Biochemist: The target is bacterial ribosomal RNA small subunit methyltransferase G: MSERFIKTLSEGLSIMNLNPQGEVLRSFATYFNELKRWSAAYNITSLRDEREIALMLFLDSLLYLRAFRQKPGLKILDVGSGGGFPGLVIKVAIPMVEVTLLEPSRKRVAFLRHIIKKLKLHGADVVQGSIEDFVKVPRLYDVITTKALFRLYDFITKAAPLISDGGILVLSKGPNYGEELDEAERKLQERIKDYSIDIIPLAIPTTGIERNIIVVKKQNPSDTPGR

The starting nanobody, numbered sequentially along its chain, is: QVQLVESGGGLVQAGGSLRLSCAASGYTSSLVIVGWFRQAPGKEREGVAAMYWDTGQTLYADSVKGRFTISRDKGKNTVYLQMDSLKPEDTATYYCAALTKSTTTARWSHWGQGTQVTVSS

A model of the two together, with the target as the first chain:
Amino acid sequence: MSERFIKTLSEGLSIMNLNPQGEVLRSFATYFNELKRWSAAYNITSLRDEREIALMLFLDSLLYLRAFRQKPGLKILDVGSGGGFPGLVIKVAIPMVEVTLLEPSRKRVAFLRHIIKKLKLHGADVVQGSIEDFVKVPRLYDVITTKALFRLYDFITKAAPLISDGGILVLSKGPNYGEELDEAERKLQERIKDYSIDIIPLAIPTTGIERNIIVVKKQNPSDTPGR
Amino acid sequence: QVQLVESGGGLVQAGGSLRLSCAASGYTSSLVIVGWFRQAPGKEREGVAAMYWDTGQTLYADSVKGRFTISRDKGKNTVYLQMDSLKPEDTATYYCAALTKSTTTARWSHWGQGTQVTVSS
């Protein structure tokens, strides 16, 4: 039923040196089966092929784990979460973090809440809305993710009010990320010094598909003399 | 409802050891994940160590890996944090916390009162 998905996922996890417990793999299998079921009735994702879903949605999301150090209670915001990529996949993989999934689509929100309930996930919630409306209420996150939805400059500027001190933004980009990096440096001008930007060059496991994980770290407040 | 009470804090010299205890009472069959958080003056509360109540699977913050050990005694409904090789930067109020089987919100919702740990240089 989900044999190609599990085979592809397991091969990718092995390449990433991730040895998830069987319960986590069963959770991913359940997640995949519900994604297929709901996508038959709603447009949760346009992808239909089991191998493609494992590679482009699940393993691609798991690359984000390279961007941050795990700790209990880490507060993660996933902007434009869609079917839960990367945010809900991250939550399944490291269940002791807190995740907020921000998604404007009512149907996708319903799907995300269904998966959270089905997998009995604790410390996850879903907020229906856009980042433009979400920033109007004060909230701070340690890690803010998005899956190739924004250009780098746009994501930095829209998410900046939500970053905790020392918090990070994480995006995944293909081989042409240099243009977006140049744009961000040019448009931020002197504000670029409020951030440090690191690039982690990766590939979706078992493939040659390049994914550059861009980590934008907010520097400690610079308004205090001496740091 | 679950109630959490910490004990075992105190003053210790750098390089020393301290063991914190957290007694859980009330509806303890609802425990899913138990853990320890800390808050230094002027800083946000941060997670230190956590454990699944049933399986014992753990997660540690990188800053304490290899120095701190979370454990529990299910018969006594007690969670422990063994802190070895303590550093001055470990100085903080330490809180026991729990995630429980909630029908609506499954966030870290149950907190102890906190116990002070001070590490002198």

Structural biologist: The structures and effects we discuss are computational predictions, and real binding may differ.

Biochemist: Met51, in the binder's CDR2, only grazes the target's Met96. What does Met51Leu do to binding?

Structural biologist: It is predicted to impair binding, and the binder has no reliable placement. So faint a contact doesn't explain that; perhaps the branched leucine disturbs the loop's support.

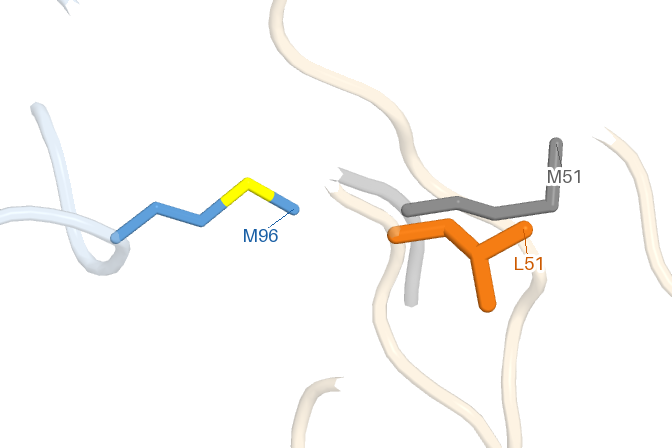
Met51Leu beside target Met96, with the old side chain gray, the new one orange and target residues blue. These views use one predicted model apiece and draw its polar contacts as dashes; the text counts only contacts that most of the models share.

Biochemist: In CDR2, Ala50 rests against the target's Pro72 and Met96, while Leu59 meets both of those and Lys71. Does Ala50Tyr/Leu59His lose affinity?

Structural biologist: Yes, predicted affinity is lost, and the docking becomes uncertain. Tyrosine could crowd this nonpolar patch, or histidine could be too polar for it; the pair doesn't tell us which.

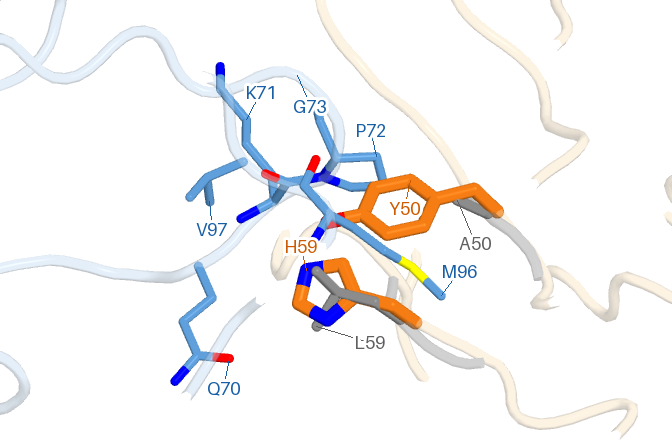
Ala50Tyr/Leu59His laid onto the earlier design's pose, near target Lys71, Pro72 and Met96.

Biochemist: Val32, in CDR1, leans on the target's His122. Does Val32Ala retain, exceed or fall short of the binding of the running best?

Structural biologist: It exceeds it in the prediction and becomes the running best. Alanine still touches His122. The binder's Gln57 picks up target Pro95 and its Leu99 picks up Gly123, though its Glu46 loses a salt bridge to Lys71. A smaller side chain probably lets the surrounding loops settle better.

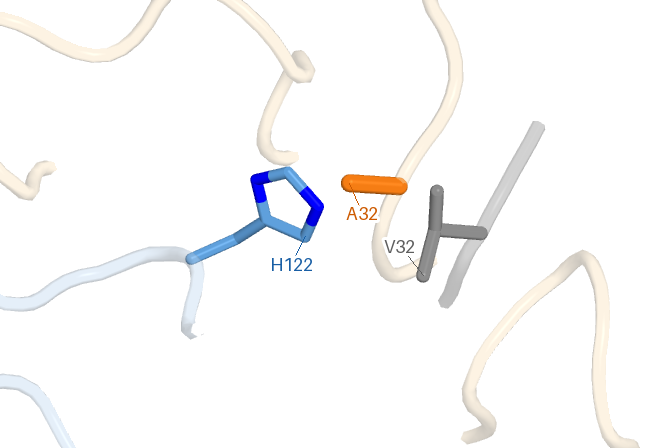
Val32Ala next to target His122.

Biochemist: Leu59 covers the target's Lys71, Pro72 and Met96, and Leu99 in CDR3 covers its His122 and Gly123. Any binding penalty from Leu59Gln/Leu99Glu?

Structural biologist: Yes, a large predicted penalty, with no dependable binding arrangement. Both mutations put polar groups where leucine offered a greasy surface. Shedding their water is probably costly, though I can't divide the blame.

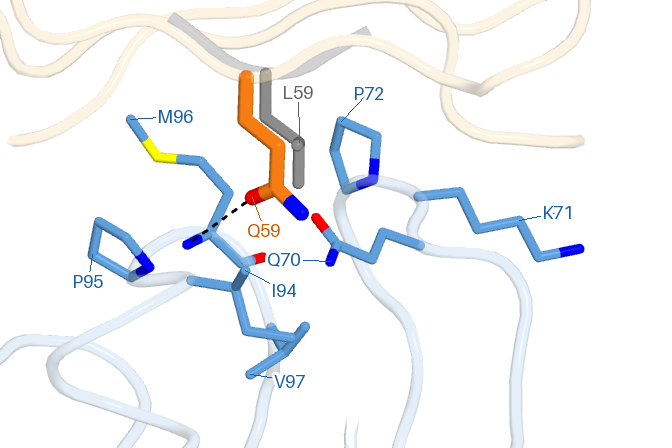
Leu59Gln among target residues including Lys71, Pro72 and Met96.

Biochemist: Lys101, in CDR3, also lies against the target's His122. Explain what Lys101Pro does.

Structural biologist: It sharply impairs predicted binding, and the binder finds no convincing seat. Proline lacks lysine's reach and restricts the backbone, so it may both remove the contact and distort the loop.

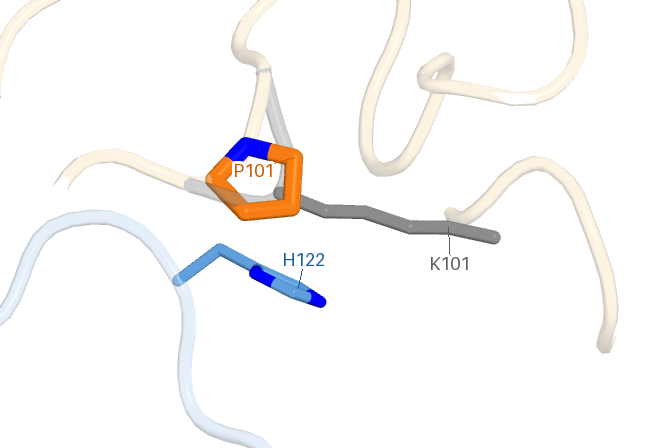
Lys101Pro near target His122.

Biochemist: Ala32 touches the target's His122, whereas Thr100 in CDR3 has no lasting partner. Is affinity lost with Ala32Thr/Thr100Glu?

Structural biologist: Yes, the expected loss is large, and the complex is poorly defined. Threonine restores a branched shape like the original valine's, while glutamate adds charge to CDR3. Either could be responsible.

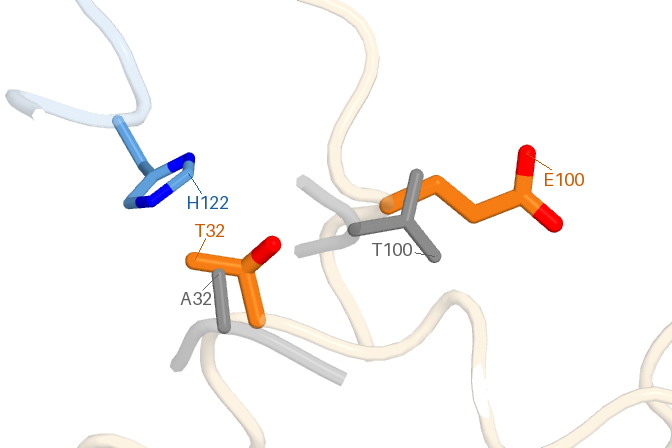
Ala32Thr/Thr100Glu with target His122.

Biochemist: Tyr52, in CDR2, lies across the target's Pro95 and Met96. How does Tyr52Arg compare with the running best?

Structural biologist: Its predicted binding is far stronger, so it takes over as the running best. Arginine keeps the Met96 contact and forms a salt bridge with target Glu23. The binder's Gln57 moves from Pro95 to Met96, and its Ala106 gains a backbone hydrogen bond to target Asp125. The charge pairing plausibly helps, as might removing a bulky ring.

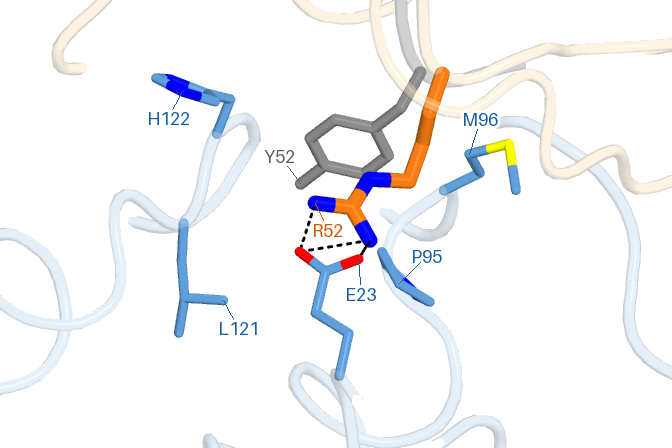
Tyr52Arg near target Glu23, Pro95 and Met96.

Biochemist: Gln57 in CDR2 now meets the target's Met96, and Leu99 still meets His122 and Gly123. Is there a penalty for Gln57Met/Leu99Asp?

Structural biologist: A heavy one is predicted. The binder shifts, with Met57 reaching target Gln21 and Pro95 and Asp99 left without a steady partner. Its Ala106 also loses target Ala124 and the Asp125 hydrogen bond. I suspect a short, charged side chain can't replace leucine's packing, but the methionine may contribute too.

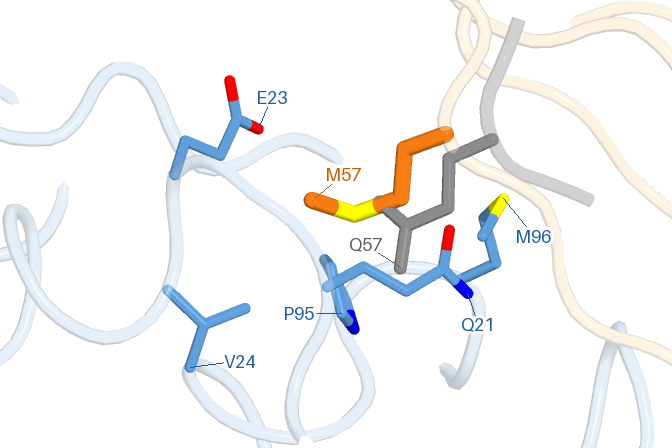
Gln57Met near target Gln21, Glu23, Pro95 and Met96.

Biochemist: Arg52 pairs with the target's Glu23 and touches Met96, and Trp108 in CDR3 sits against its Glu98. What does Arg52Thr/Trp108Phe do to binding?

Structural biologist: It enhances modelled binding, and both mutations join Val32Ala in the running best. Thr52 gives up the salt bridge and nestles against target Pro95. Phe108 contacts Gly73 and Glu98, with a backbone hydrogen bond to the latter. The binder's Ala106 and Arg107 also gain contact with Glu98, although the Asp125 hydrogen bond goes, and its Gln57 trades Met96 for Gln21.

The smaller ring may let CDR3 approach that target strand more closely. Neither mutation can take sole credit, but the Glu23 salt bridge is evidently dispensable.

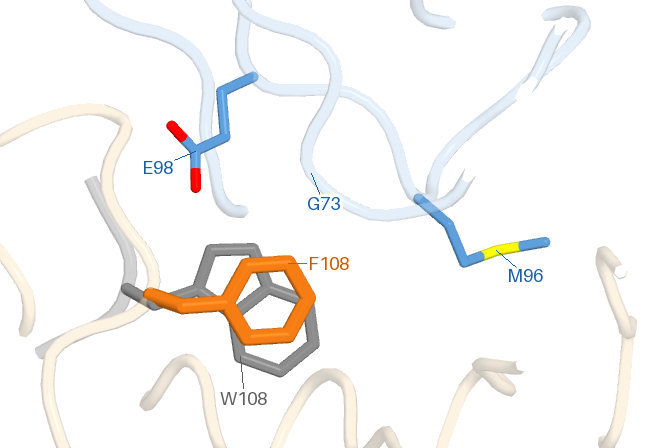
Trp108Phe beside target Gly73, Met96 and Glu98.

Biochemist: Gln57 touches the target's Gln21 and Pro95. Arg107, in CDR3, lies along its Lys75 and Glu98 and forms a salt bridge with that glutamate. Does Gln57Asp/Arg107Tyr lose affinity?

Structural biologist: Yes, a great deal by prediction, and no trustworthy placement remains. Tyrosine can't supply the positive charge, and aspartate brings a negative one near target Glu23. Both are plausible causes.

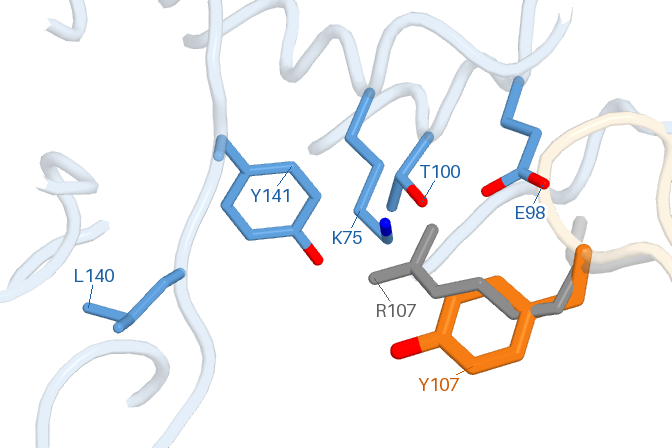
Arg107Tyr laid onto the earlier design's pose, near target Lys75, Glu98 and Thr100.

Biochemist: Take Arg107Ala alone, at that same contact with the target's Lys75 and Glu98. Does it match the running best, exceed it or fall short?

Structural biologist: It is predicted to fall short. Alanine only brushes Glu98, while the binder's Ala106 loses Glu98 and its Thr52 loses Pro95. Arginine's length and charge together seem useful here.

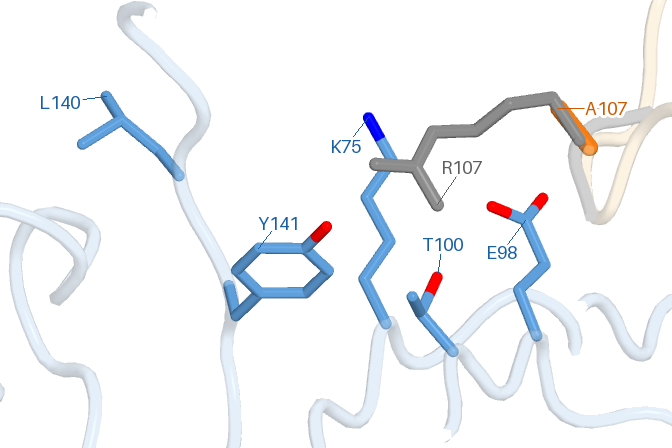
Arg107Ala near target Lys75, Glu98 and Thr100.

Biochemist: Back to Ala32, against the target's His122. Any penalty from Ala32Leu?

Structural biologist: Yes, a large one in the prediction. Leucine still touches His122, but CDR3 rearranges: Ala106 gains target Gly123, both Ala106 and Phe108 lose packing with Glu98, and Arg107 loses Lys75. Since alanine also beats valine, I infer that bulk here interferes with how the rest of the binder sits.

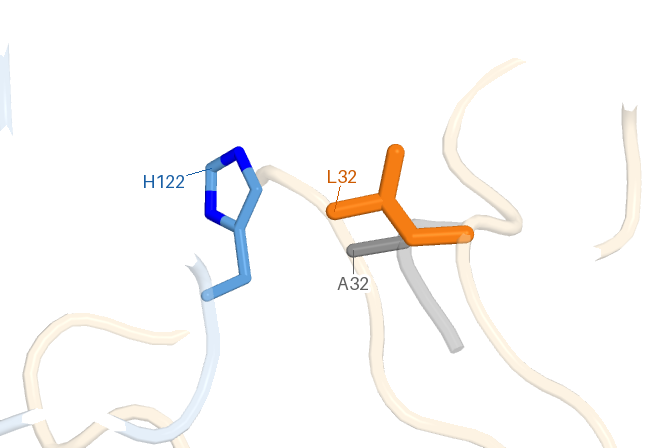
Ala32Leu next to target His122.

Biochemist: The binder's Thr100 now just skims the target's His122. What is the effect of Thr100Val?

Structural biologist: Predicted binding is about unchanged, so the running best stays. The similarly shaped valine makes no steady target contact. The binder's Ala106 trades Glu98 for Asp125, and Arg107 loses both Lys75 and its Glu98 salt bridge. That warns against treating the bridge alone as the source of arginine's value.

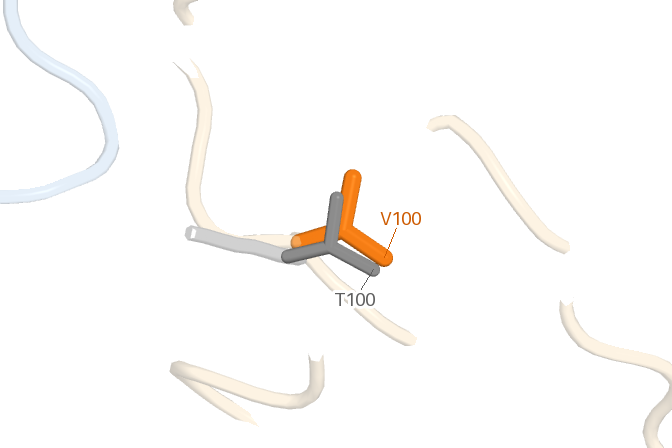
Thr100Val, with no target residue close enough to be drawn.

Biochemist: Ala50 still rests on the target's Pro72 and Met96. Does Ala50Tyr by itself cost affinity?

Structural biologist: Yes, predicted affinity drops steeply, and the docking is again unreliable. This time the tyrosine is isolated, and the likely explanation is that a space suited to a methyl group can't hold a ring.

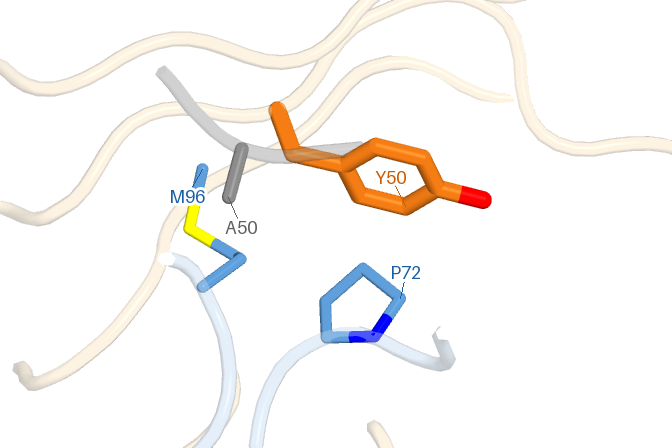
Ala50Tyr against target Pro72 and Met96.

Biochemist: In CDR1, Ala32 meets the target's His122 and Ile33 meets its Met96. Where does Ala32Gln/Ile33His stand against the running best?

Structural biologist: Below it in computed binding. Gln32 keeps His122, and His33 touches target Pro95 and Met96 while hydrogen bonding to the Pro95 backbone. The binder's Ala106 moves from Glu98 to Gly123 and Asp125, its Thr52 loses Pro95, and its Arg107 loses Lys75. The CDR3 changes resemble those with Leu32, which suggests crowding again, although the histidine's share is unknown.

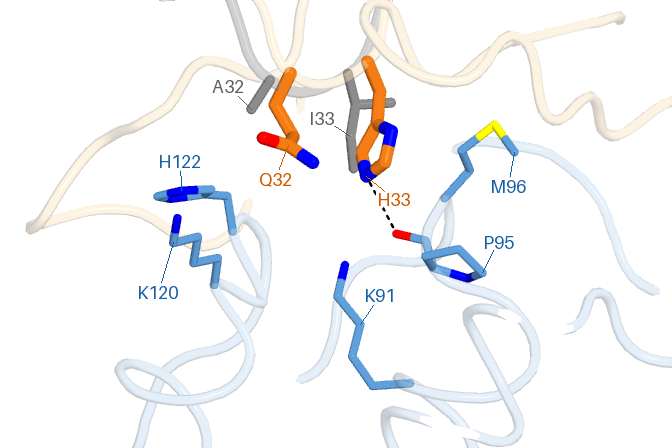
Ala32Gln/Ile33His near target Pro95, Met96 and His122.

Biochemist: Thr58 in CDR2 hardly reaches the target's Met96, and Leu99 lies on its Gly123. Does Thr58Tyr/Leu99Phe carry a penalty?

Structural biologist: None is predicted, and no bonus either, so neither mutation is kept. Tyr58 contacts target Gln21 and forms a backbone hydrogen bond with it, while Phe99 covers His122 and Gly123. The binder's Ile33 gains Pro95, but its Ala106 loses Glu98 and Ala124. The gains and losses may cancel, and position 99 appears to tolerate a larger nonpolar group.

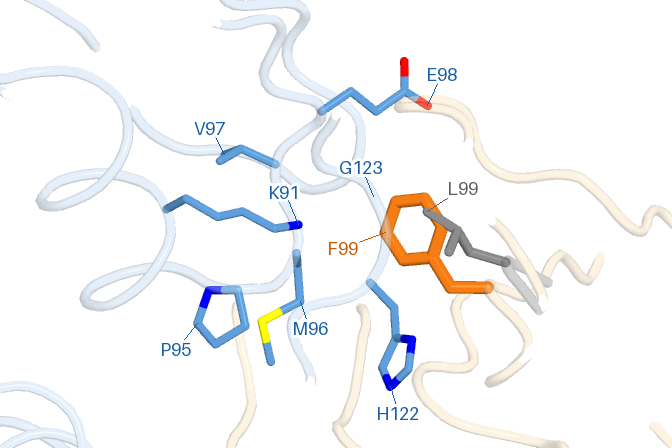
Leu99Phe among target residues including His122 and Gly123.

Biochemist: Thr55, in CDR2, touches the target's Glu23. Explain what Thr55His does to binding.

Structural biologist: It leaves expected binding essentially unchanged and isn't carried forward. Histidine contacts the same Glu23 without forming a salt bridge, so it apparently adds little to what threonine offers.

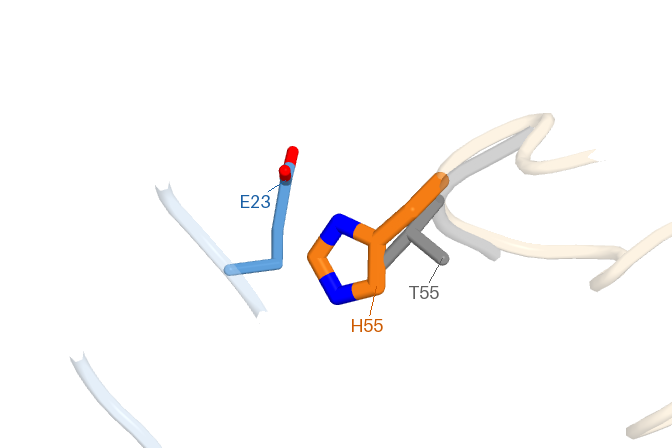
Thr55His beside target Glu23.

Biochemist: Which design comes out best overall?

Structural biologist: The one carrying Val32Ala/Tyr52Thr/Trp108Phe. Its predicted binding is far better than the starting nanobody's, and its interface is modelled with confidence. Its sequence is: QVQLVESGGGLVQAGGSLRLSCAASGYTSSLAIVGWFRQAPGKEREGVAAMTWDTGQTLYADSVKGRFTISRDKGKNTVYLQMDSLKPEDTATYYCAALTKSTTTARFSHWGQGTQVTVSS

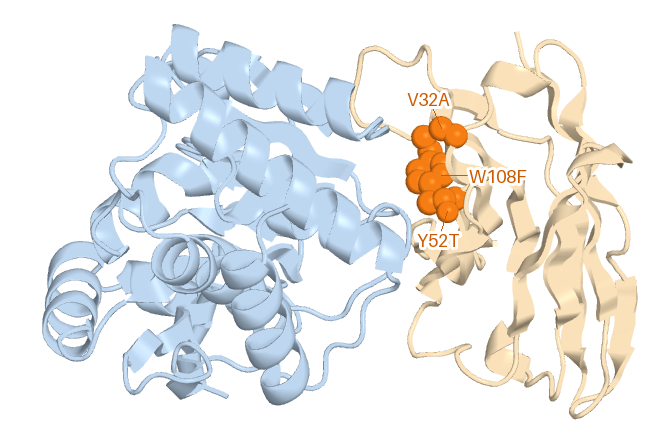
The whole final complex, with the target pale blue, the binder pale orange and the side chains that differ from the start as orange spheres.

Biochemist: So what does this target want from a binder?

Structural biologist: The predictions favor close, largely nonpolar packing over the target's Pro72, Gly73, Pro95 and Met96. The binder supplies that with Ile33, Phe37, a small Ala50, Thr52 and Leu59. Position 52 also does well with an arginine reaching Glu23. Around this patch, the binder's Gln57 meets Gln21 and Pro95, and its Asp62 pairs with Arg69.

At the target's His122 and Gly123, they favor a small residue at binder position 32, a nonpolar one at 99, and lysine over proline at 101. Along the target's Lys75 and Glu98, they favor a long, positively charged Arg107 beside Phe108, whose benefit is seen only together with Thr52.

The clearest things to avoid are bulk at 32 or 50, proline at 101, alanine at 107 and leucine at 51. Acidic residues at 57, 99 or 100 and polar ones at 59 also look unfavorable, though that evidence comes only from paired mutations. Extra contacts at 55 or 58 offer no evident gain; the predictions favor side chains that leave CDR2 and CDR3 room to settle against the target together.